Biochemist: The target is a bacterial DUF4442 domain-containing protein: MKLLPSLKRPTIADAWARTSKLPFGNRVFSRLIGRMAPYSGSVGATILDLSDGYCRAELRERPEIRNHLRSIHAVALINLGELATGLAVMHAVDGRGRGIVTMLKMEYYKKSRGTITATCDVDLPQSPGSHELDVTGELRDEQGDLVAKAFARWKLDLR

The starting minibinder is: SVVEVTFPAPYGEMVSYLLEIVLDDVDDKLDEDDVVTVELDFFERDGGLWVQITVRTEPRSESS

Backbone model:
């Protein structure tokens, strides 16, 4: 029986490819991915670009995510960093294997105001099997200054 | 200085809530010319997911 194994949910790569063709598609994709963020919750970041080993995302300053000094709260930056580093990995891995993050780290250097852009660019393993991968994301303000760095450690099991 | 806490890690909003408490003063520390690092380590214990949150505050690496 040819069971409809369109049983597979679309992969992250398929979902990005389909939504990015649409007007405002990155916002649609970003909302869907925001529901899937397991840790710092969704803070309304927008994915601007996504491919294997690369993600660029932005977080616009809003009153709901400010701290008492009227800067973006450190936890919102964790969410942005987790998202950028995680999607750079999962765009390649989803549908090919499994991945789990075992450590997430942030270094904070400068108070964050305005729109913050996170970028992650990582070389991904190509062979089947078990891998451990360290991933770094850079968070920069509108002046181009590094406000924070995100670090994630992944365990991958690839086919 | 180092602050460490360890919890069972229900996912999502509860981890965010706890992080908001422990990271409320990061920007105050940045105003004092420090660098702040937060690390979350995830591990299994007693059939559930746990997290250790470690916050480190250090003067900037150049002692200028």
């Amino acid at each position: 029986m040819k069971l409809l194994p369109s049983l597979k949910r679309p992969t992250i790569a398929d979902a990005w490819a389909r939504t990015s063709k649409l007007p405002f598609g990155n916002r649609v994709f970003s909302r869907l991915i925001g529901r899937m963020a397991p840790y710092s919750g969704s803070v309304g970041a927008t994915i601007l670009d996504l491919s294997d080993g690369y993600c660029r995302a932005e977080l616009r300053e809003r009153p709901e995510i400010r701290n008492h000094l009227r800067s973006i709260h450190a936890v919102a930056l964790i969410n942005l960093g987790e998202l950028a580093t995680g999607l750079a990995v999962m765009h390649a891995v989803d549908g090919r294997g499994r991945g789990i993050v075992t450590m997430l780290k942030m270094e904070y250097y400068k108070k964050s105001r305005g729109t913050i852009t996170a970028t992650c660019d990582v070389d991904l393993p190509q062979s089947p099997g078990s891998h451990e991968l360290d991933v770094t994301g850079e968070l920069r303000d509108e002046q181009g200054d590094l406000v924070a760095k995100a670090f994630a450690r992944w365990k991958l099991d690839l086919r | 200085s180092v602050v460490e806490v360890t919890f069972p890690a229900p996912y999502g909003e509860m981890v965010s809530y706890l992080l908001e408490i422990v990271l409320d003063d990061v920007d105050d520390k940045l105003d004092e010319d420090d660098v702040v690092t937060v690390e979350l380590d995830f591990f299994e214990r007693d059939g559930g997911l746990w997290v250790q949150i470690t916050v480190r505050t250090e003067p900037r690496s150049e002692s200028s």

All structures and binding outcomes here come from computation, and none has been measured.

Should the binder mutations p.Met14Leu + p.Asp27Glu be considered a gain-of-binding variant?

Structural biologist: No, it is predicted to lose binding. Binder position 14 makes no steady contact either way. Asp27, on the binder's helix, hydrogen-bonds to target Asn67 and rests against Lys111. The longer Glu loses that bond and only grazes its surroundings, while binder Asp28 loses its bond to target His68. The starting design remains the reference.

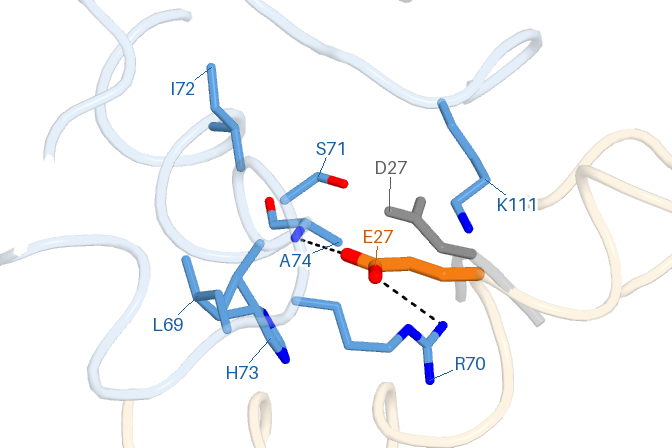
Binder p.Asp27Glu near target His73, Ala74 and Lys111, with the old side chain gray, the new one orange and target residues blue. Dashes in these pictures mark polar contacts in a single prediction; the text counts only contacts that most of the models share.

Biochemist: Is p.Leu19Val + p.Glu20Tyr a gain-of-affinity pair?

Structural biologist: No, predicted affinity falls. Tyr20 keeps Glu's contact with target Val75 and adds His73, but the shorter Val19 gives up Leu's contact with target Ile78. The lost hydrophobic packing may outweigh the gain.

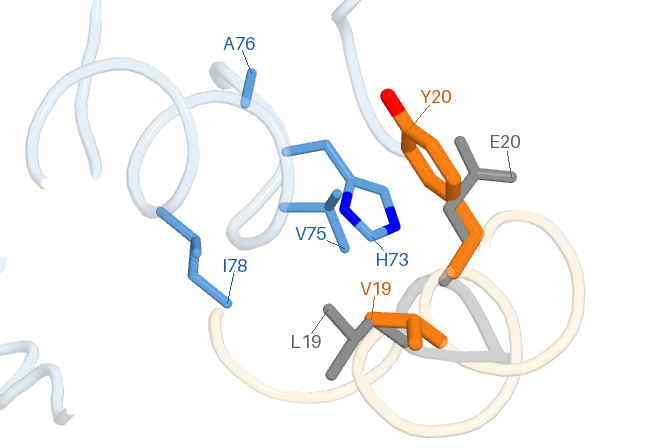
Binder p.Leu19Val + p.Glu20Tyr beside target His73, Val75 and Ile78.

Biochemist: If p.Gly12Pro + p.Val38Ala were adopted, would it be worth keeping?

Structural biologist: Yes, modelled binding improves, and this becomes the reference. Pro12 gives the helix a nonpolar ring against target Tyr39, which Gly scarcely reaches. On the binder's pairing strand, Ala38 keeps the backbone hydrogen bond to target Met106 but loses Val's packing with Met106 and Tyr108. Either mutation could be responsible.

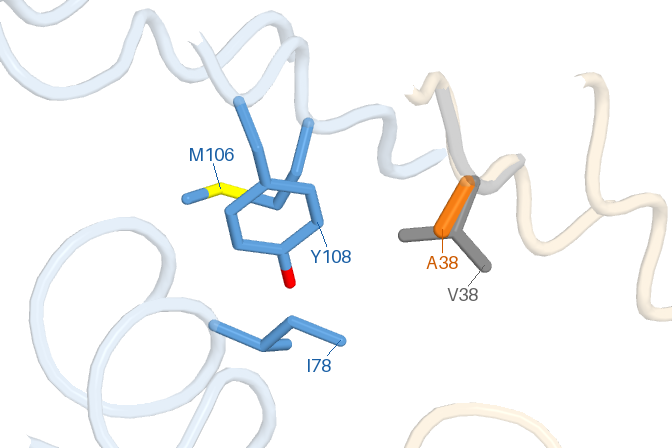
Binder p.Val38Ala beside target Ile78, Met106 and Tyr108.

Biochemist: Is p.Val35Leu + p.Ala38Asn bad news for binding?

Structural biologist: Yes, predicted binding suffers. Leu35 meets target Tyr109 more fully than Val, and Asn38 adds packing with target Met106 and Tyr108, plus a hydrogen bond to the latter. However, the binder's helix loses contacts with target Ala74 and Val75, perhaps because a bulkier strand displaces it.

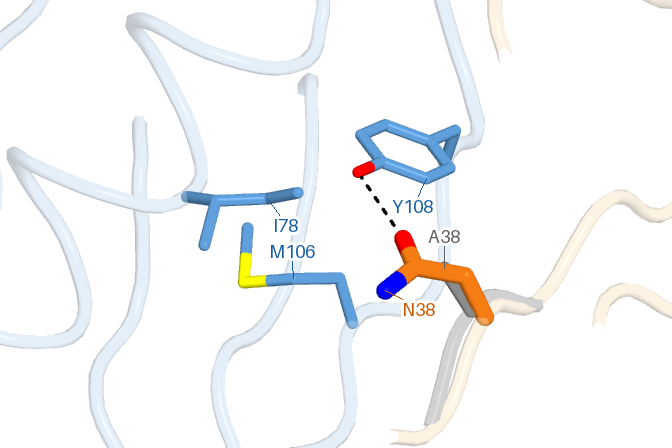
Binder p.Ala38Asn beside target Met106 and Tyr108.

Biochemist: Does p.Asp27Glu + p.Thr37Val + p.Ser63Ala count as a gain-of-binding variant?

Structural biologist: No, it loses binding in the model. Glu27 keeps the bond to target Asn67 and adds one to Ala74's backbone. Val37 touches target Glu107 as well as Lys105, and Ala63, like Ser, makes no lasting contact. Binder Leu19 leaves target Ile78, but the contacts offer no clear explanation.

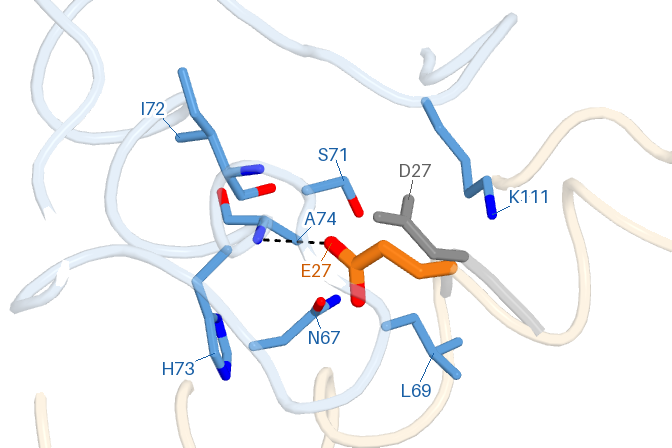
Binder p.Asp27Glu with target Asn67, Ala74 and Lys111.

Biochemist: Does p.Asp27Glu + p.Thr37Val alone raise affinity?

Structural biologist: No, computed affinity drops. Val37 again reaches target Glu107, but binder positions 27 and 28 lose their bonds to target Asn67 and His68. Every Glu27 variant so far does worse, suggesting that the shorter Asp suits this loop, though Glu always comes with other mutations.

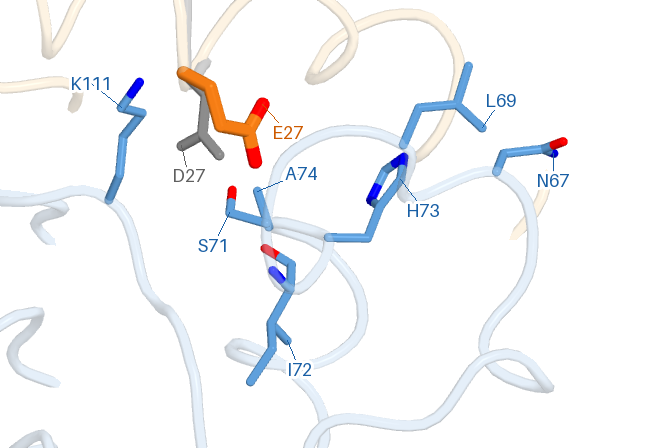
Binder p.Asp27Glu near target Asn67 and Lys111.

Biochemist: Would p.Ser16Asn + p.Glu20Gln + p.Glu58Ile be worth adopting?

Structural biologist: Yes, predicted binding improves, making this the reference. Asn16 settles against target Tyr39, which Ser only brushes. Gln20 keeps the contact with target Val75 without Glu's charge, plausibly suiting that nonpolar neighbor. Position 58 stays out of contact. Binder Asp24 and Ser64 also gain hydrogen bonds to target His73 and Glu107, respectively. Credit cannot go to any single mutation.

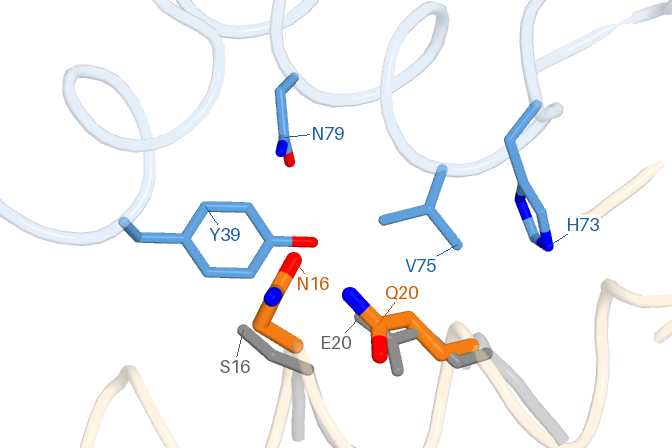
Binder p.Ser16Asn + p.Glu20Gln with target Tyr39, His73 and Val75.

Biochemist: Does p.Leu23Phe + p.Glu39Ala + p.Arg60Lys spell trouble for binding?

Structural biologist: Yes, modelled binding suffers badly. Phe23 adds target Ile78 to Leu's partners, Ala74 and Val75, but binder Pro12 and Gln20 lose target Tyr39 and Val75, as though the ring shifts the helix. Ala39 drops Glu's contact with target Met103, while Lys60 preserves Arg's bond to the target Tyr109 backbone.

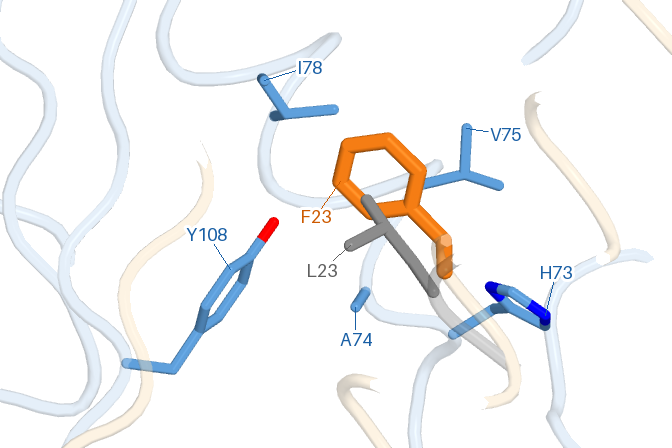
Binder p.Leu23Phe beside target Ala74, Val75 and Ile78.

Biochemist: Should p.Ala38Val + p.Glu39Tyr be considered a gain-of-binding variant?

Structural biologist: No, it is expected to lose binding. Val38 regains target Tyr108, but Tyr39 on the binder keeps only Lys105 of Glu's partners, losing Met103. Binder Phe42 also loses packing with target Thr102, so that end of the strand may sit less snugly.

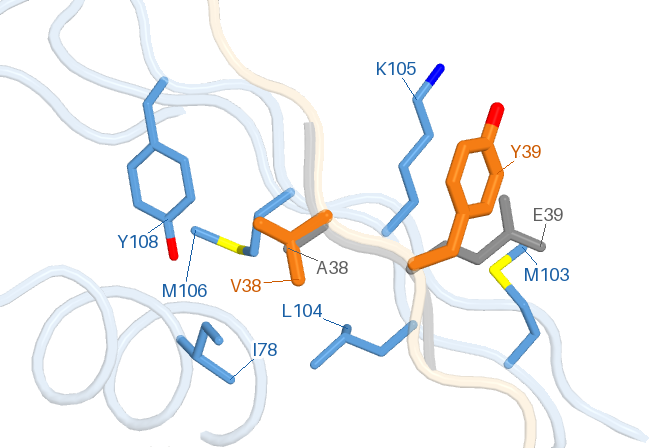
Binder p.Ala38Val + p.Glu39Tyr with target Met103, Lys105 and Tyr108.

Biochemist: Is p.Met14Leu + p.Glu39Gln a gain-of-affinity pair?

Structural biologist: Yes, predicted affinity improves, and both enter the reference. Leu14 still has no steady target contact. Gln39 lies along target Met103 and Lys105 as Glu does, and binder Phe42 gains target Val101 and Met103. A neutral side chain of similar length may suit the methionine better, though Leu14 could contribute indirectly.

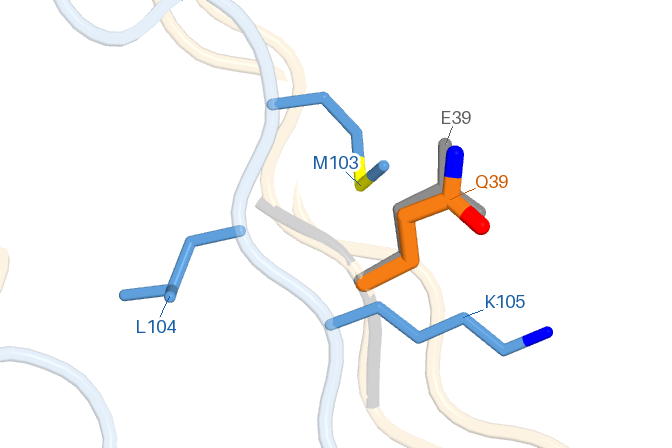
Binder p.Glu39Gln beside target Met103 and Lys105.

Biochemist: If p.Pro12Ala + p.Phe42Trp were adopted, would it be worth keeping?

Structural biologist: No, computed binding declines. Pro12 touches target Pro38 in the current reference, and Ala loses that contact. Trp42 keeps target Thr102 and Met103 and gains Leu104, but gives up Tyr39 and Val101. Both mutations thus loosen contact with the same target loop, a plausible cause.

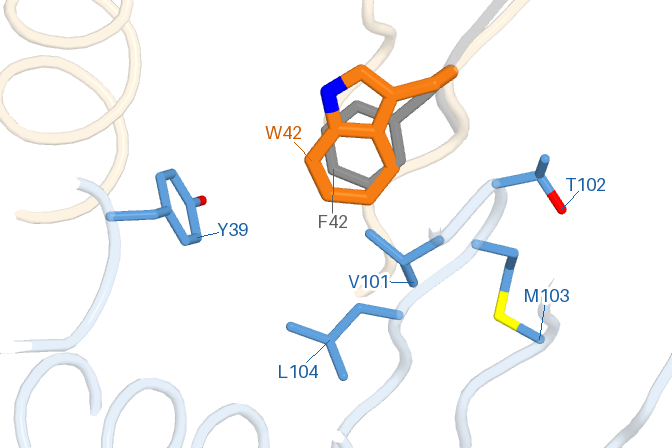
Binder p.Phe42Trp among target Tyr39, Val101, Thr102, Met103 and Leu104.

Biochemist: Is p.Leu19Ser + p.Leu40Ala bad news for binding?

Structural biologist: Yes, predicted binding weakens. Leu19 only skims the target here, as does Ser, and Ala40 retains the backbone bond to target Leu104. Yet binder Leu23 loses target Ala74, and Phe42 loses packing with Val101 and Thr102. The removed leucines may support the residues that make those contacts.

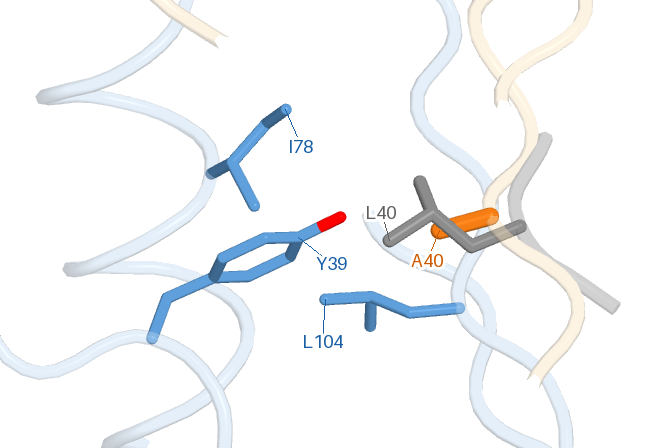
Binder p.Leu40Ala near target Ile78 and Leu104.

Biochemist: Would you call p.Asp28Ala + p.Leu40Asn a gain-of-binding variant?

Structural biologist: No, the predicted loss is large. Ala28 cannot make Asp's hydrogen bond to target His68, and binder Asp24 loses its bond to His73. Asn40 adds a bond to the target Leu104 backbone, but placing a polar amide in hydrophobic surroundings probably costs more than that repays.

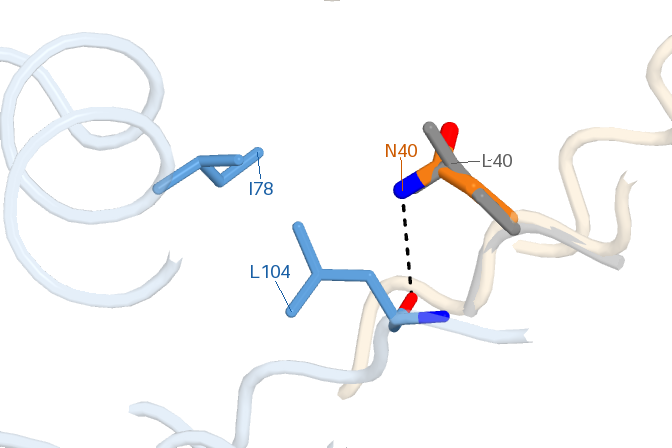
Binder p.Leu40Asn near target Ile78 and Leu104.

Biochemist: Does p.Gln20Arg + p.Val26Ile increase affinity?

Structural biologist: No, modelled affinity falls sharply. Arg20 adds target His73 to the Val75 contact, and Ile26 touches target Ala74 and Tyr108 just as Val does. Binder Leu23 loses target Val75. Crowding or the new positive charge could matter, but the contacts hardly explain so large a drop.

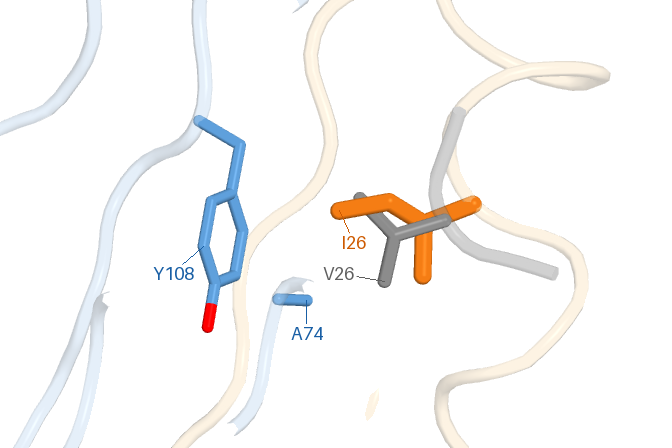
Binder p.Val26Ile beside target Ala74 and Tyr108.

Biochemist: Would p.Val15Tyr + p.Gln20Ile be worth adopting?

Structural biologist: No, binding is predicted to decline. Both helix positions keep their target partners, Tyr39 for position 15 and Val75 for position 20, so the added bulk and hydrophobicity bring them no new ones. Binder Phe42 loses target Met103, but the cause is unclear.

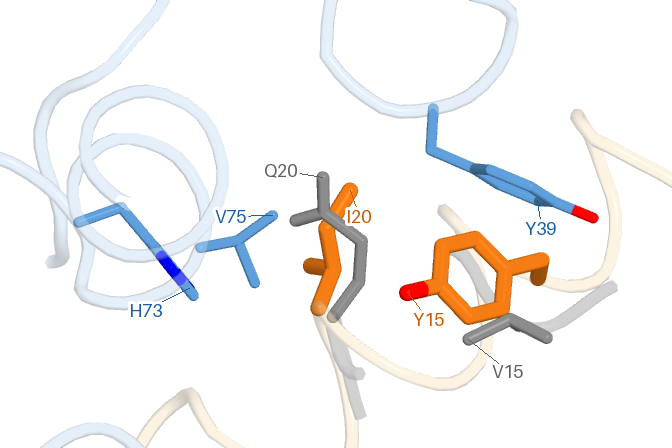
Binder p.Val15Tyr + p.Gln20Ile with target Tyr39 and Val75.

Biochemist: Does p.Gln20Trp + p.Val36Ile + p.Phe42Ile hurt binding?

Structural biologist: Yes, computed binding suffers. Trp20 adds target His73, and Ile36 preserves Val's backbone bond and packing with target Tyr108. Ile42 keeps target Tyr39 and Thr102 but loses Val101 and Met103, suggesting that a branched side chain covers this patch less well than Phe's flat ring.

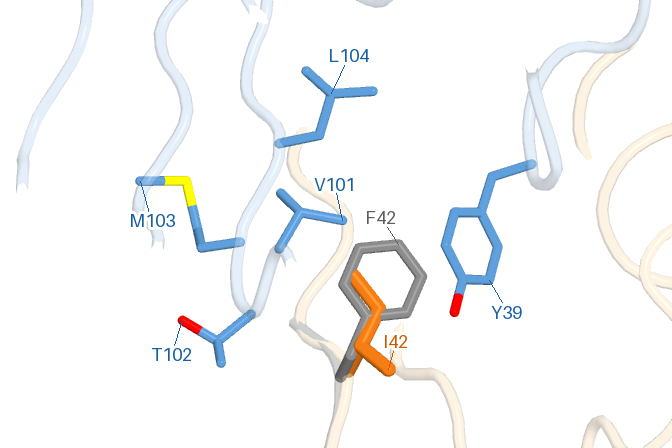
Binder p.Phe42Ile among target Tyr39, Val101, Thr102 and Met103.

Biochemist: Should p.Leu23Phe + p.Ala38Leu be considered a gain-of-binding variant?

Structural biologist: No, it loses a great deal of predicted binding. Leu38 adds nothing to Ala's backbone bond with target Met106, and binder Val36 loses packing with target Tyr108. Phe23 again reaches target Ile78 while binder Gln20 and Asp27 lose target Val75 and Lys111. That repeated shift casts suspicion on the ring without isolating it.

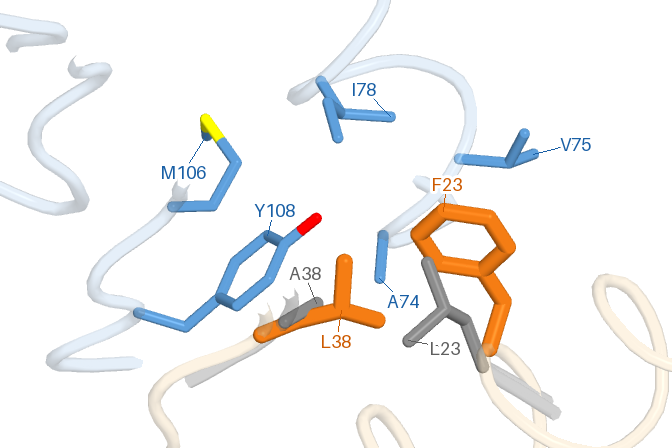
Binder p.Leu23Phe + p.Ala38Leu with target Val75, Ile78, Met106 and Tyr108.

Biochemist: Is p.Leu40Phe + p.Phe42Met a gain-of-affinity pair?

Structural biologist: No, predicted affinity drops steeply. Phe40 gains side-chain contact with target Ile78 and Leu104, but Met42 loses all of Phe's packing, retaining only the backbone bond to target Thr102. Binder Leu23 also trades target Ala74 for Ile78. A ring at 40 apparently cannot replace the one at 42.

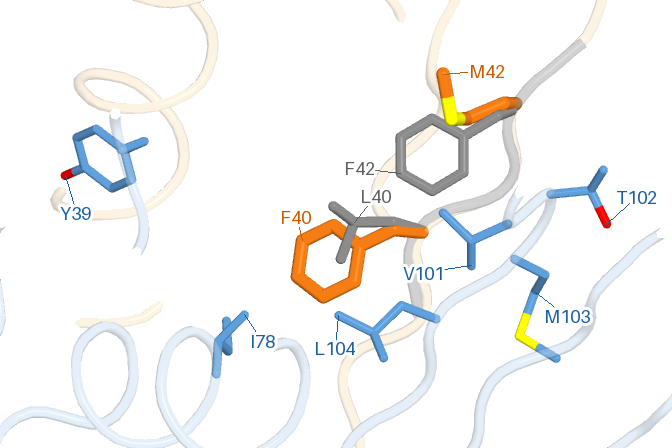
Binder p.Leu40Phe + p.Phe42Met with target Tyr39, Ile78, Thr102 and Leu104.

Biochemist: Which design is best overall?

Structural biologist: The reference carrying p.Gly12Pro + p.Met14Leu + p.Ser16Asn + p.Glu20Gln + p.Val38Ala + p.Glu39Gln + p.Glu58Ile. It is predicted to bind far better than the start, with a confidently modelled interface.

Its sequence is: SVVEVTFPAPYPELVNYLLQIVLDDVDDKLDEDDVVTAQLDFFERDGGLWVQITVRTIPRSESS

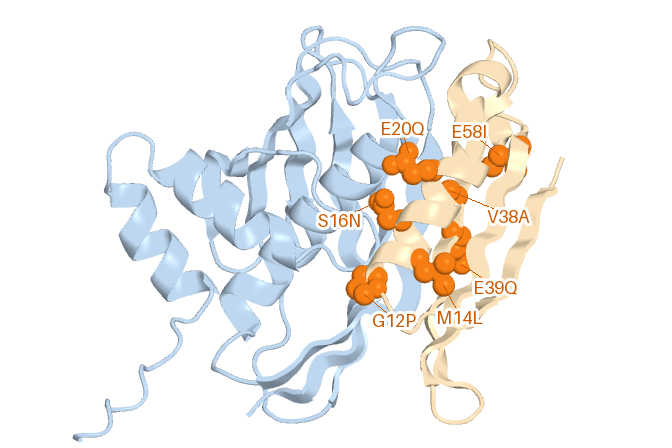
The final complex, with the target pale blue, the binder pale orange and side chains that differ from the start as orange spheres.

Biochemist: What does this target want from a binder?

Structural biologist: The predictions favor a strand paired with the target's strand, with a helix alongside. Binder positions 36, 38, 40 and 42 make backbone hydrogen bonds to target Tyr108, Met106, Leu104 and Thr102. That strand does best with small Ala38, neutral Gln39 across target Met103 and Lys105, medium-sized hydrophobic Leu40, and aromatic Phe42 spanning target Tyr39 and Val101 through Met103.

On the helix, they favor Pro12, Val15 and Asn16 against the target's Pro38 to Ser40 loop, Leu19 in apparent support, and Gln20, Leu23 and Val26 over target Ala74 and Val75. Short acidic Asp24, Asp27 and Asp28 hydrogen-bond to target His73, Asn67 and His68, respectively.

They disfavor Phe at 23, Glu at 27, enlarging 38, bulky or charged residues at 20, and the replacements tried for Leu40 and Phe42. Because mutations come in groups, each preference is an inference. Throughout, a new contact often comes at the expense of existing ones, so the fit of helix and strand together seems to matter most.